# An Antibody Fv at the Loop and Acidic Helix of a Transcriptional Repressor

A loop tyrosine, set between a glycine and an arginine, was the landmark of this site on a transcriptional repressor from Actinomycetota. The site also took in a glutamate-rich helix and a neighboring strand. All structures, and every gain or loss described here, were estimated by computation rather than measured.

Target: MSLDLLEDRLREHGYRVTTQRRAVFDAVAGLGHGTHEEILRHAQTVDASLNLSTVYRNLEVLEEIGLVRHAHLGHGSPTYHLADHHRHLHLVCSKCKEVLEVSVDTANPLVDELKTSHGFAVDIDHFAIQGLCSKCQS

Starting Fv: VH: EVQLVESGGGLVQPGGSLKLSCAASGFTFSDHNINWVRQAPGKGLEWVARILDKDDGSDTYYADSVKDRFTISRDDSKNTAYLQMNNLKTEDTAVYYCARFGDSGGGGFAYWGQGTLVTVSS VL: QTVVTQEPSLTVSPGGTVTLTCGSSTGAVTEANYANWVQQKPGQAPRGLIGSISYRFSGTPARFSGSLLGGKAALTLSGVQPEDEAEYYCLLTVGALKVFGGGTKLTVL

Co-folded model of the target and the binder:
């Protein structure tokens, strides 16, 4: 996603283009997915004066204009990623906390079965699987 | 605890003016956009105006129904937003709510005041 | 001028499932419209339910879920309770403006 798209979307929604907002957006893009604190640390390499409340505020704007989304990957804080990021099923190791991203297509048989047999629509954007990675099984 | 408390409603003649206040507490006021939403008796909700936070220059946006008659403003030192309503019409009769978007990735009107009634009647 | 359209009224039995929809006159509802849902019971101030299309605000029961469905925003209530009888408004962001739908009156029989 280019900076031209960021500026165009911000102006379309009546928001100003600021260096802090660009730093937050670039941090999300660079991390792939990150919590508020991870985004803060990454964005502070560009603007050391950023604080956590500024990160919250700018993520709200970036979500409102459709450039960023959040996901809940367990009991921790939500994580943020670019809205055009390929959707992934997240496998979270309960022991080491590593996140393995796999194609959402991996869940298709389960999602289809729950819809067909139980009339249940899975919210794939808020779907993560807890387990043990191969390293933590030994 | 986030709180929004509206005041300043009352009875006014058509063509008159009234200024509403929204007193905020429990959050850093200057970091948040503030909205006015109204509801005429027996009718649905209608968004009226929005004022952006300090970093977005406190820029203002209005519904077409109130543009050029209403002015939203804020005083960040008093944690208060205002709605100046001029040239009031009977169709402006409504309960006026102050509202704010939610935090922490949950945008949308999460926080609402109790409302203040404005009656425009001759 | 964008018009946001909701069903005027819907009826559901206790324990049933109902889906409320929210459409835009200017095209399909997308993530850029940032749909959110507000509940209002008679004589009360509005209460936020769902933000960011699908995010349940604190205190919103798990039986409420939000999504994008068939080019519209959708609010699904599964296992409806008598206290869910209320009016439900969707709100869409359209450029710099906010636009409410007309509201759906949900009756629980």

Antibody residues are marked HC (heavy chain) or LC (light chain) and numbered sequentially along each chain; unmarked residues belong to the target. Initially, HC loops surrounded Y15 and R16, both chains met the helix bearing E60, E63 and E64, and the LC reached R69 and H70 on the strand. Each variant was compared with the parent sequence, the best design up to that point.

## 1. LC positions 55 and 93

The replacements were Y to E at LC position 55 and T to Q at LC position 93. The tyrosine had rested against H70, while the threonine had grazed H13 and E64. Predicted affinity fell sharply. No reliable pose emerged, but losing aromatic packing against H70 may have contributed.

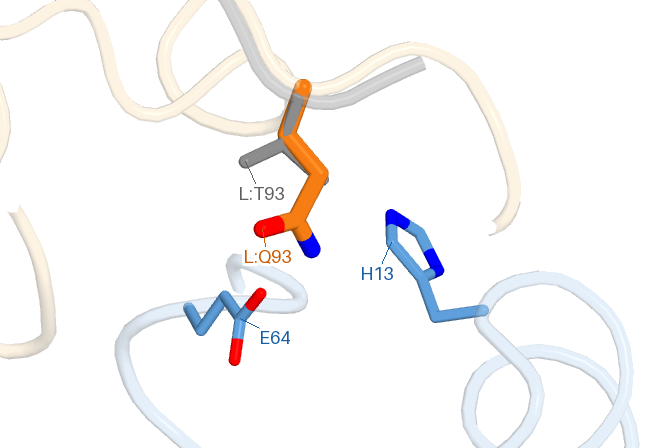
T to Q at LC position 93 is overlaid on the parent pose near H13 and E64, with the old side chain gray, the new one orange and target residues blue. Throughout, dashed lines are the polar contacts of just the one model drawn; some don't hold up in repeat predictions, and the text doesn't count them.

## 2. HC position 104 and LC position 32

This variant combined S to G at HC position 104 with A to Y at LC position 32. The serine had brushed Y56, E60 and Y80, and the alanine backbone had hydrogen-bonded to H13. The pair was predicted to destabilize the complex severely. The Fv could not be placed with confidence; crowding by tyrosine and a looser CDR-H3 were both possible causes.

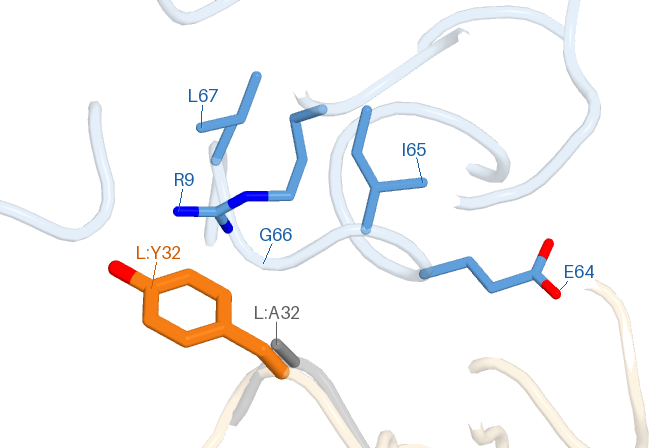
A to Y at LC position 32 is superimposed on the parent pose near R9, E64, I65 and G66.

## 3. LC positions 32 and 34

CDR-L1 received A to I at LC position 32 and Y to K at LC position 34. The alanine had bonded to H13 through its backbone, and the tyrosine had lain against E63 and E64. These changes were predicted to diminish binding greatly, and the pose was uncertain. Although lysine complements glutamate in charge, it or the branched isoleucine may have fitted poorly.

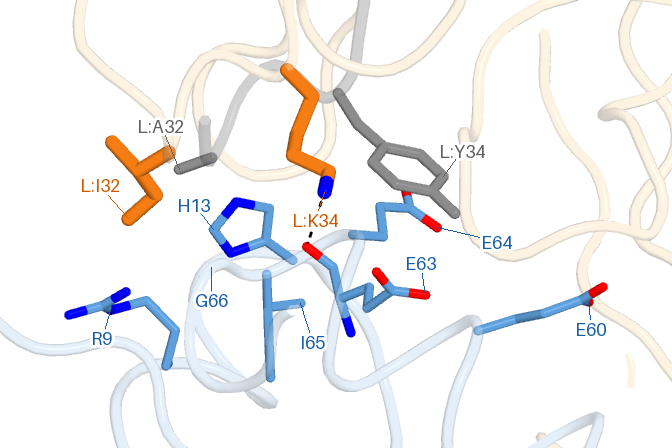
A to I at LC position 32 and Y to K at LC position 34 appear with H13, E63 and E64.

## 4. HC positions 101 and 107

CDR-H3 received F to V at HC position 101 and G to P at HC position 107. The phenylalanine had leaned on E64, whereas the glycine had no lasting contact. Predicted affinity rose, and this variant became the parent sequence.

HC P107 lay across E60, E63 and E64, while HC V101 only grazed E60. Elsewhere, LC A96 gained packing against H13, and LC E31 lost its salt bridge to R69. Proline plausibly stiffened the loop and covered the nonpolar stems of the glutamates, though its effect was not isolated.

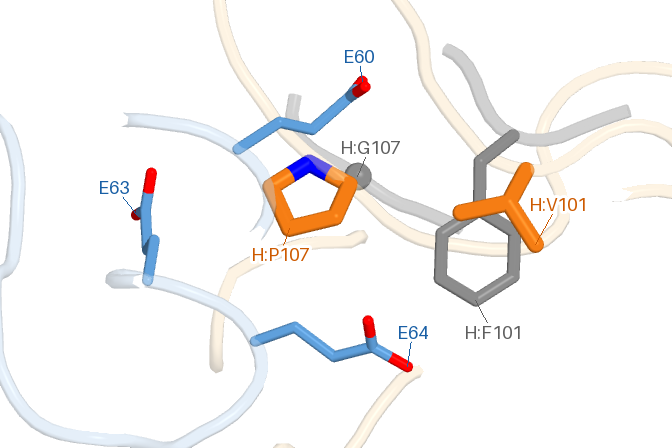
G to P at HC position 107 and F to V at HC position 101 appear with E60, E63 and E64.

## 5. HC position 107 and LC position 31

P to S at HC position 107 accompanied E to G at LC position 31. The proline had covered E60, E63 and E64, and LC E31 had touched G66. A steep fall in predicted affinity followed, with no dependable pose. Both replacements allowed more backbone freedom, which may have left the loops less prepared for the target.

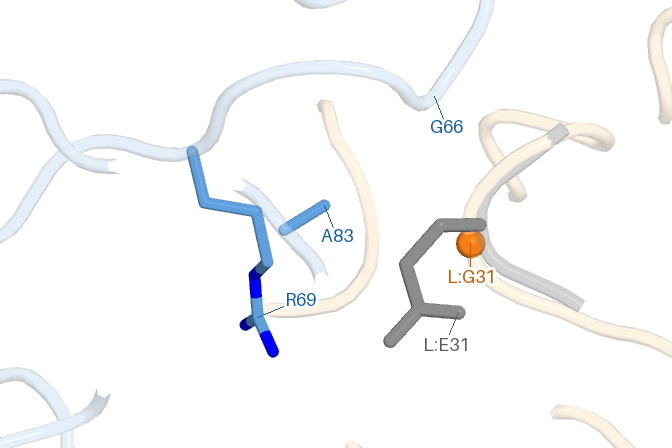
E to G at LC position 31 is laid onto the parent pose beside G66, R69 and A83.

## 6. HC position 57 and LC position 34

The replacements were G to D at HC position 57 and Y to N at LC position 34. The glycine had scarcely reached R16, while the tyrosine had pressed against E63 and E64. Together they were predicted to stabilize the complex, and both were carried forward.

HC D57 packed against R16 and formed a salt bridge with it, although the HC D56 backbone lost its hydrogen bond to that residue. LC N34 retained contact with E64, and LC S52 settled against E63. Better charge pairing, a closer fit at the helix, or both could have accounted for the gain.

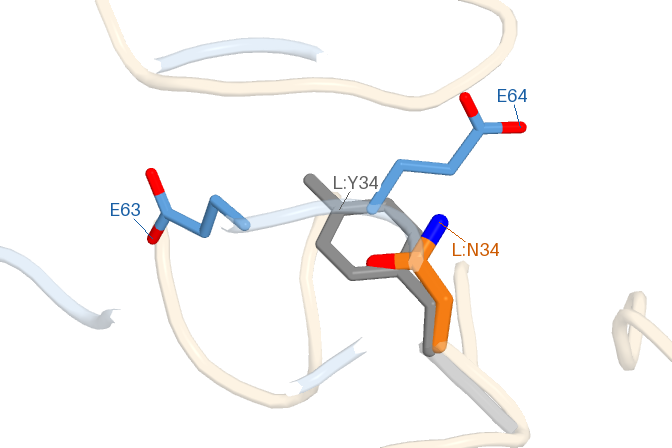
Y to N at LC position 34 is shown with E63 and E64.

## 7. LC positions 31 and 34

This variant paired E to D at LC position 31 with N to Y at LC position 34. The outgoing residues had contacted G66 and E64, respectively. Predicted affinity fell a long way.

LC D31 formed a salt bridge with R69, and LC Y34 again covered E63 and E64. However, the pose shifted: HC P107 lost its packing against those glutamates, and LC S52 its packing against E63. The tyrosine may have competed with them for the same surface.

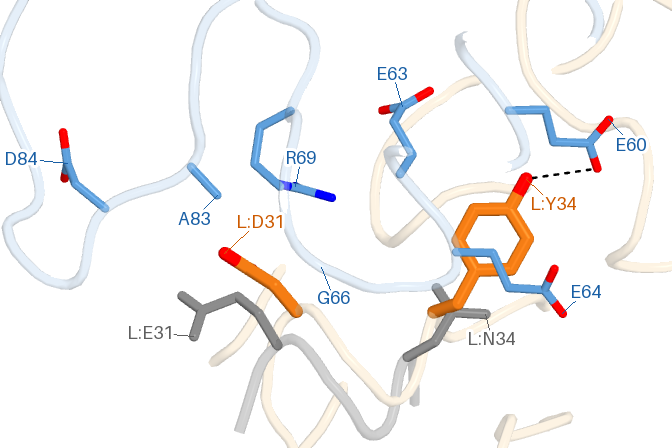
E to D at LC position 31 and N to Y at LC position 34 appear with E63, E64, G66 and R69.

## 8. HC position 56 and LC position 93

D to L at HC position 56 came with T to N at LC position 93. The aspartate had touched Y15, hydrogen-bonded to the R16 backbone and paired with R21; the threonine had skimmed H13 and E64. The variant was predicted to destabilize the complex markedly. No trustworthy pose was obtained, but leucine's inability to make the aspartate's polar bonds was a likely factor.

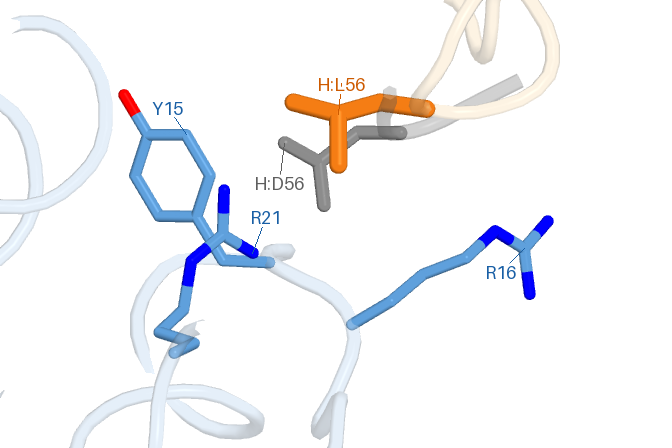
D to L at HC position 56 is overlaid on the parent pose with Y15, R16 and R21.

## 9. HC positions 57 and 107

The changes were D to G at HC position 57 and P to G at HC position 107. The aspartate had paired with R16, and the proline had spanned E60, E63 and E64. Predicted affinity fell.

The glycines made only glancing contact with R16 and E64, respectively, and the LC S52 backbone lost its bond to R69. Hydrogen bonds gained elsewhere, to Y15, R16 and E63, apparently did not repay the lost packing and salt bridge.

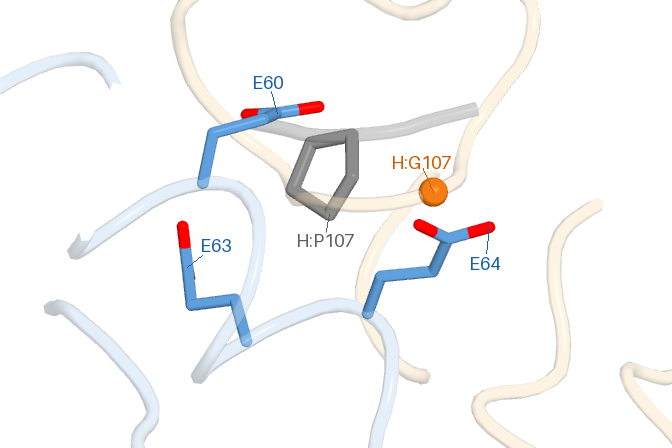
P to G at HC position 107 is shown beside E60, E63 and E64.

## 10. LC positions 34 and 55

N to K at LC position 34 was combined with Y to Q at LC position 55. The asparagine had rested on E64 and the tyrosine on H70. The combination was predicted to diminish binding substantially, and no pose was convincing. As in variant 3, lysine may have been too long for its space, although the missing aromatic ring offered another explanation.

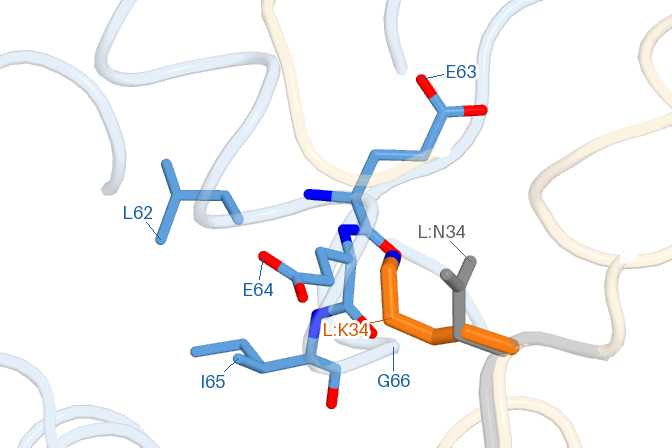
N to K at LC position 34 is superimposed on the parent pose near E63, E64 and I65.

## 11. HC position 107 and LC position 52

This variant carried P to L at HC position 107 and S to G at LC position 52. The proline had lain along E60, E63 and E64. The serine had packed and hydrogen-bonded against E63, with its backbone bonded to R69. The replacements were predicted to destabilize the complex.

HC L107 packed only against E63, and LC G52 kept only the backbone bond. A looser hold on the helix probably outweighed the restored salt bridge between LC E31 and R69.

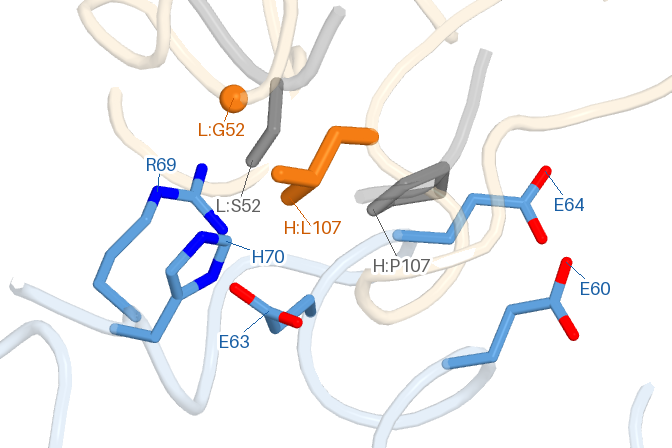
P to L at HC position 107 and S to G at LC position 52 appear with E60, E63, E64 and R69.

## 12. HC position 33 and LC position 96

The replacements were N to M at HC position 33 and A to Q at LC position 96. The asparagine had hydrogen-bonded to Y15, while the alanine had touched H13 and bonded to E12, backbone to backbone. Predicted affinity fell steeply, leaving no reliable pose. Loss of the Y15 bond or crowding near H13 could have been responsible.

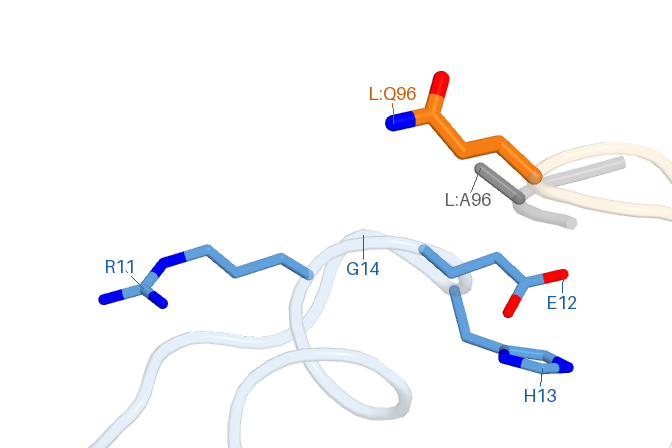
A to Q at LC position 96 is laid onto the parent pose near E12, H13 and G14.

## 13. HC position 57 and LC position 96

D to Y at HC position 57 joined A to S at LC position 96. The aspartate had formed a salt bridge with R16, and the alanine had engaged E12 and H13. This pairing was predicted to diminish binding.

HC Y57 still lay against R16 but offered no opposite charge. LC S96 preserved the backbone bond to E12 without the H13 packing. Either loss may have mattered.

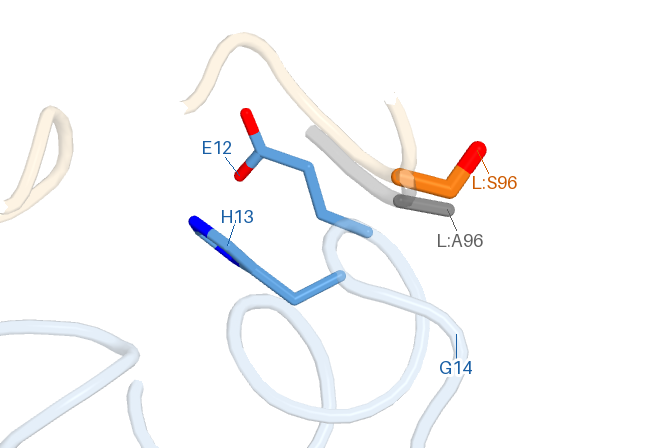
A to S at LC position 96 is shown with E12, H13 and G14.

## 14. HC positions 57 and 107

The HC received D to W at position 57 and P to N at position 107. The old side chains had engaged R16 and the helix glutamates, respectively. The changes were predicted to destabilize the complex strongly.

HC W57 touched R16 without a salt bridge. HC N107 bonded to the E60 backbone and packed against E64, but no longer against E63. New bonds from HC R50 to Y15 and LC E31 to R69 seemingly could not compensate.

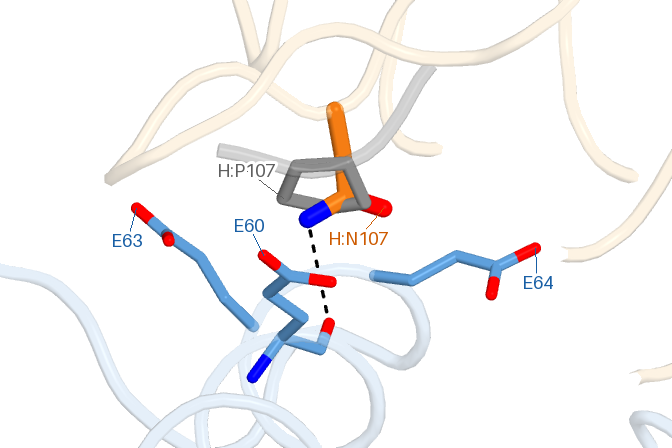
P to N at HC position 107 appears beside E60, E63 and E64.

## 15. HC positions 31 and 102

D to E at HC position 31 accompanied G to H at HC position 102. The aspartate had leaned on R57, and the glycine had brushed E60. Predicted affinity fell sharply.

HC E31 added a hydrogen bond to S53 and a salt bridge to R57, while HC H102 still only brushed E60. The HC D55 backbone gained a bond to R16, and LC S52 lost its E63 packing. These contacts did not explain so large a fall; CDR-H3 may have needed glycine for its shape.

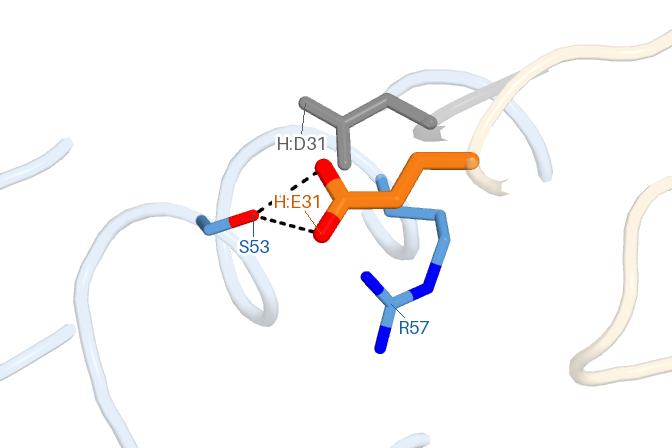
D to E at HC position 31 is shown with target residues S53 and R57.

## 16. HC positions 53 and 101

This variant combined D to S at HC position 53 with V to F at HC position 101. In the parent sequence, the aspartate had only grazed R57 and the valine E60. The pair was predicted to boost binding, and both replacements were kept.

HC S53 made no persistent contact, whereas HC F101 again packed against E64. The ring plausibly extended coverage of the helix, but removing a charge from the aspartate-rich CDR-H2 may also have eased internal repulsion.

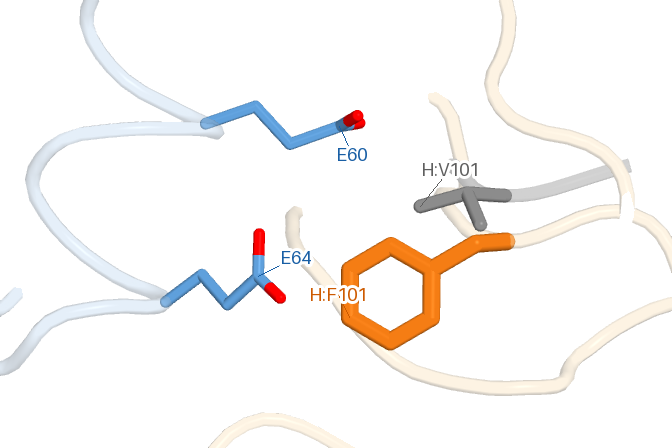
V to F at HC position 101 appears with E60 and E64.

## 17. HC position 56 and LC position 55

D to E at HC position 56 came with Y to R at LC position 55. The aspartate had engaged Y15, R16 and R21, and the tyrosine had rested on H70. The variant was predicted to diminish binding.

HC E56 preserved the aspartate's contacts. LC R55 packed against H70 and hydrogen-bonded to it, but the HC G105 backbone lost its own bond there. Arginine may thus have displaced a better-placed partner, though a cost from the longer glutamate remained possible.

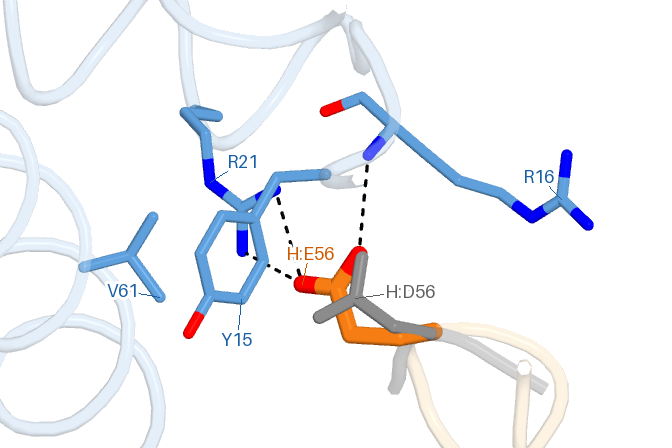
D to E at HC position 56 is shown with Y15, R16 and R21.

## The resulting design and the preferences of the site

Variant 16 was the best overall, with a confidently modelled interface and a predicted affinity far above that of the start. It differed from the starting Fv in carrying HC S53, HC D57, HC P107 and LC N34.

Final Fv: VH: EVQLVESGGGLVQPGGSLKLSCAASGFTFSDHNINWVRQAPGKGLEWVARILSKDDDSDTYYADSVKDRFTISRDDSKNTAYLQMNNLKTEDTAVYYCARFGDSGGPGFAYWGQGTLVTVSS VL: QTVVTQEPSLTVSPGGTVTLTCGSSTGAVTEANNANWVQQKPGQAPRGLIGSISYRFSGTPARFSGSLLGGKAALTLSGVQPEDEAEYYCLLTVGALKVFGGGTKLTVL

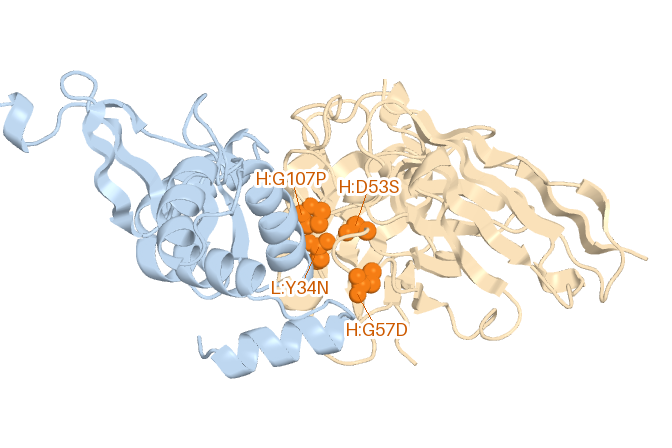
The whole final complex is shown with the target pale blue, the binder pale orange and the side chains that differ from the start as orange spheres.

Because replacements came in pairs, preferences at single positions remained inferences. Around Y15, the predictions favored polar and acidic partners: HC N33 and HC R50 hydrogen-bonding to the tyrosine, HC D56 pairing with R21, and HC D57 and HC D59 pairing with R16.

Along the acidic helix, they favored close packing by proline at HC position 107, probably joined by phenylalanine at HC position 101, and small polar residues at LC positions 34 and 52. HC R50 and LC K98, neither of which was varied, supplied positive charge for E64. At the edges, aromatic LC Y55 suited H70, and compact LC A96 suited H13.

The predictions disfavored variants with lysine at LC position 34, added bulk at LC positions 32 and 96 or HC position 102, amides at LC position 93, or uncharged residues at HC positions 56 and 57. They also disfavored gaining a hydrogen bond or salt bridge at the expense of packing along the helix.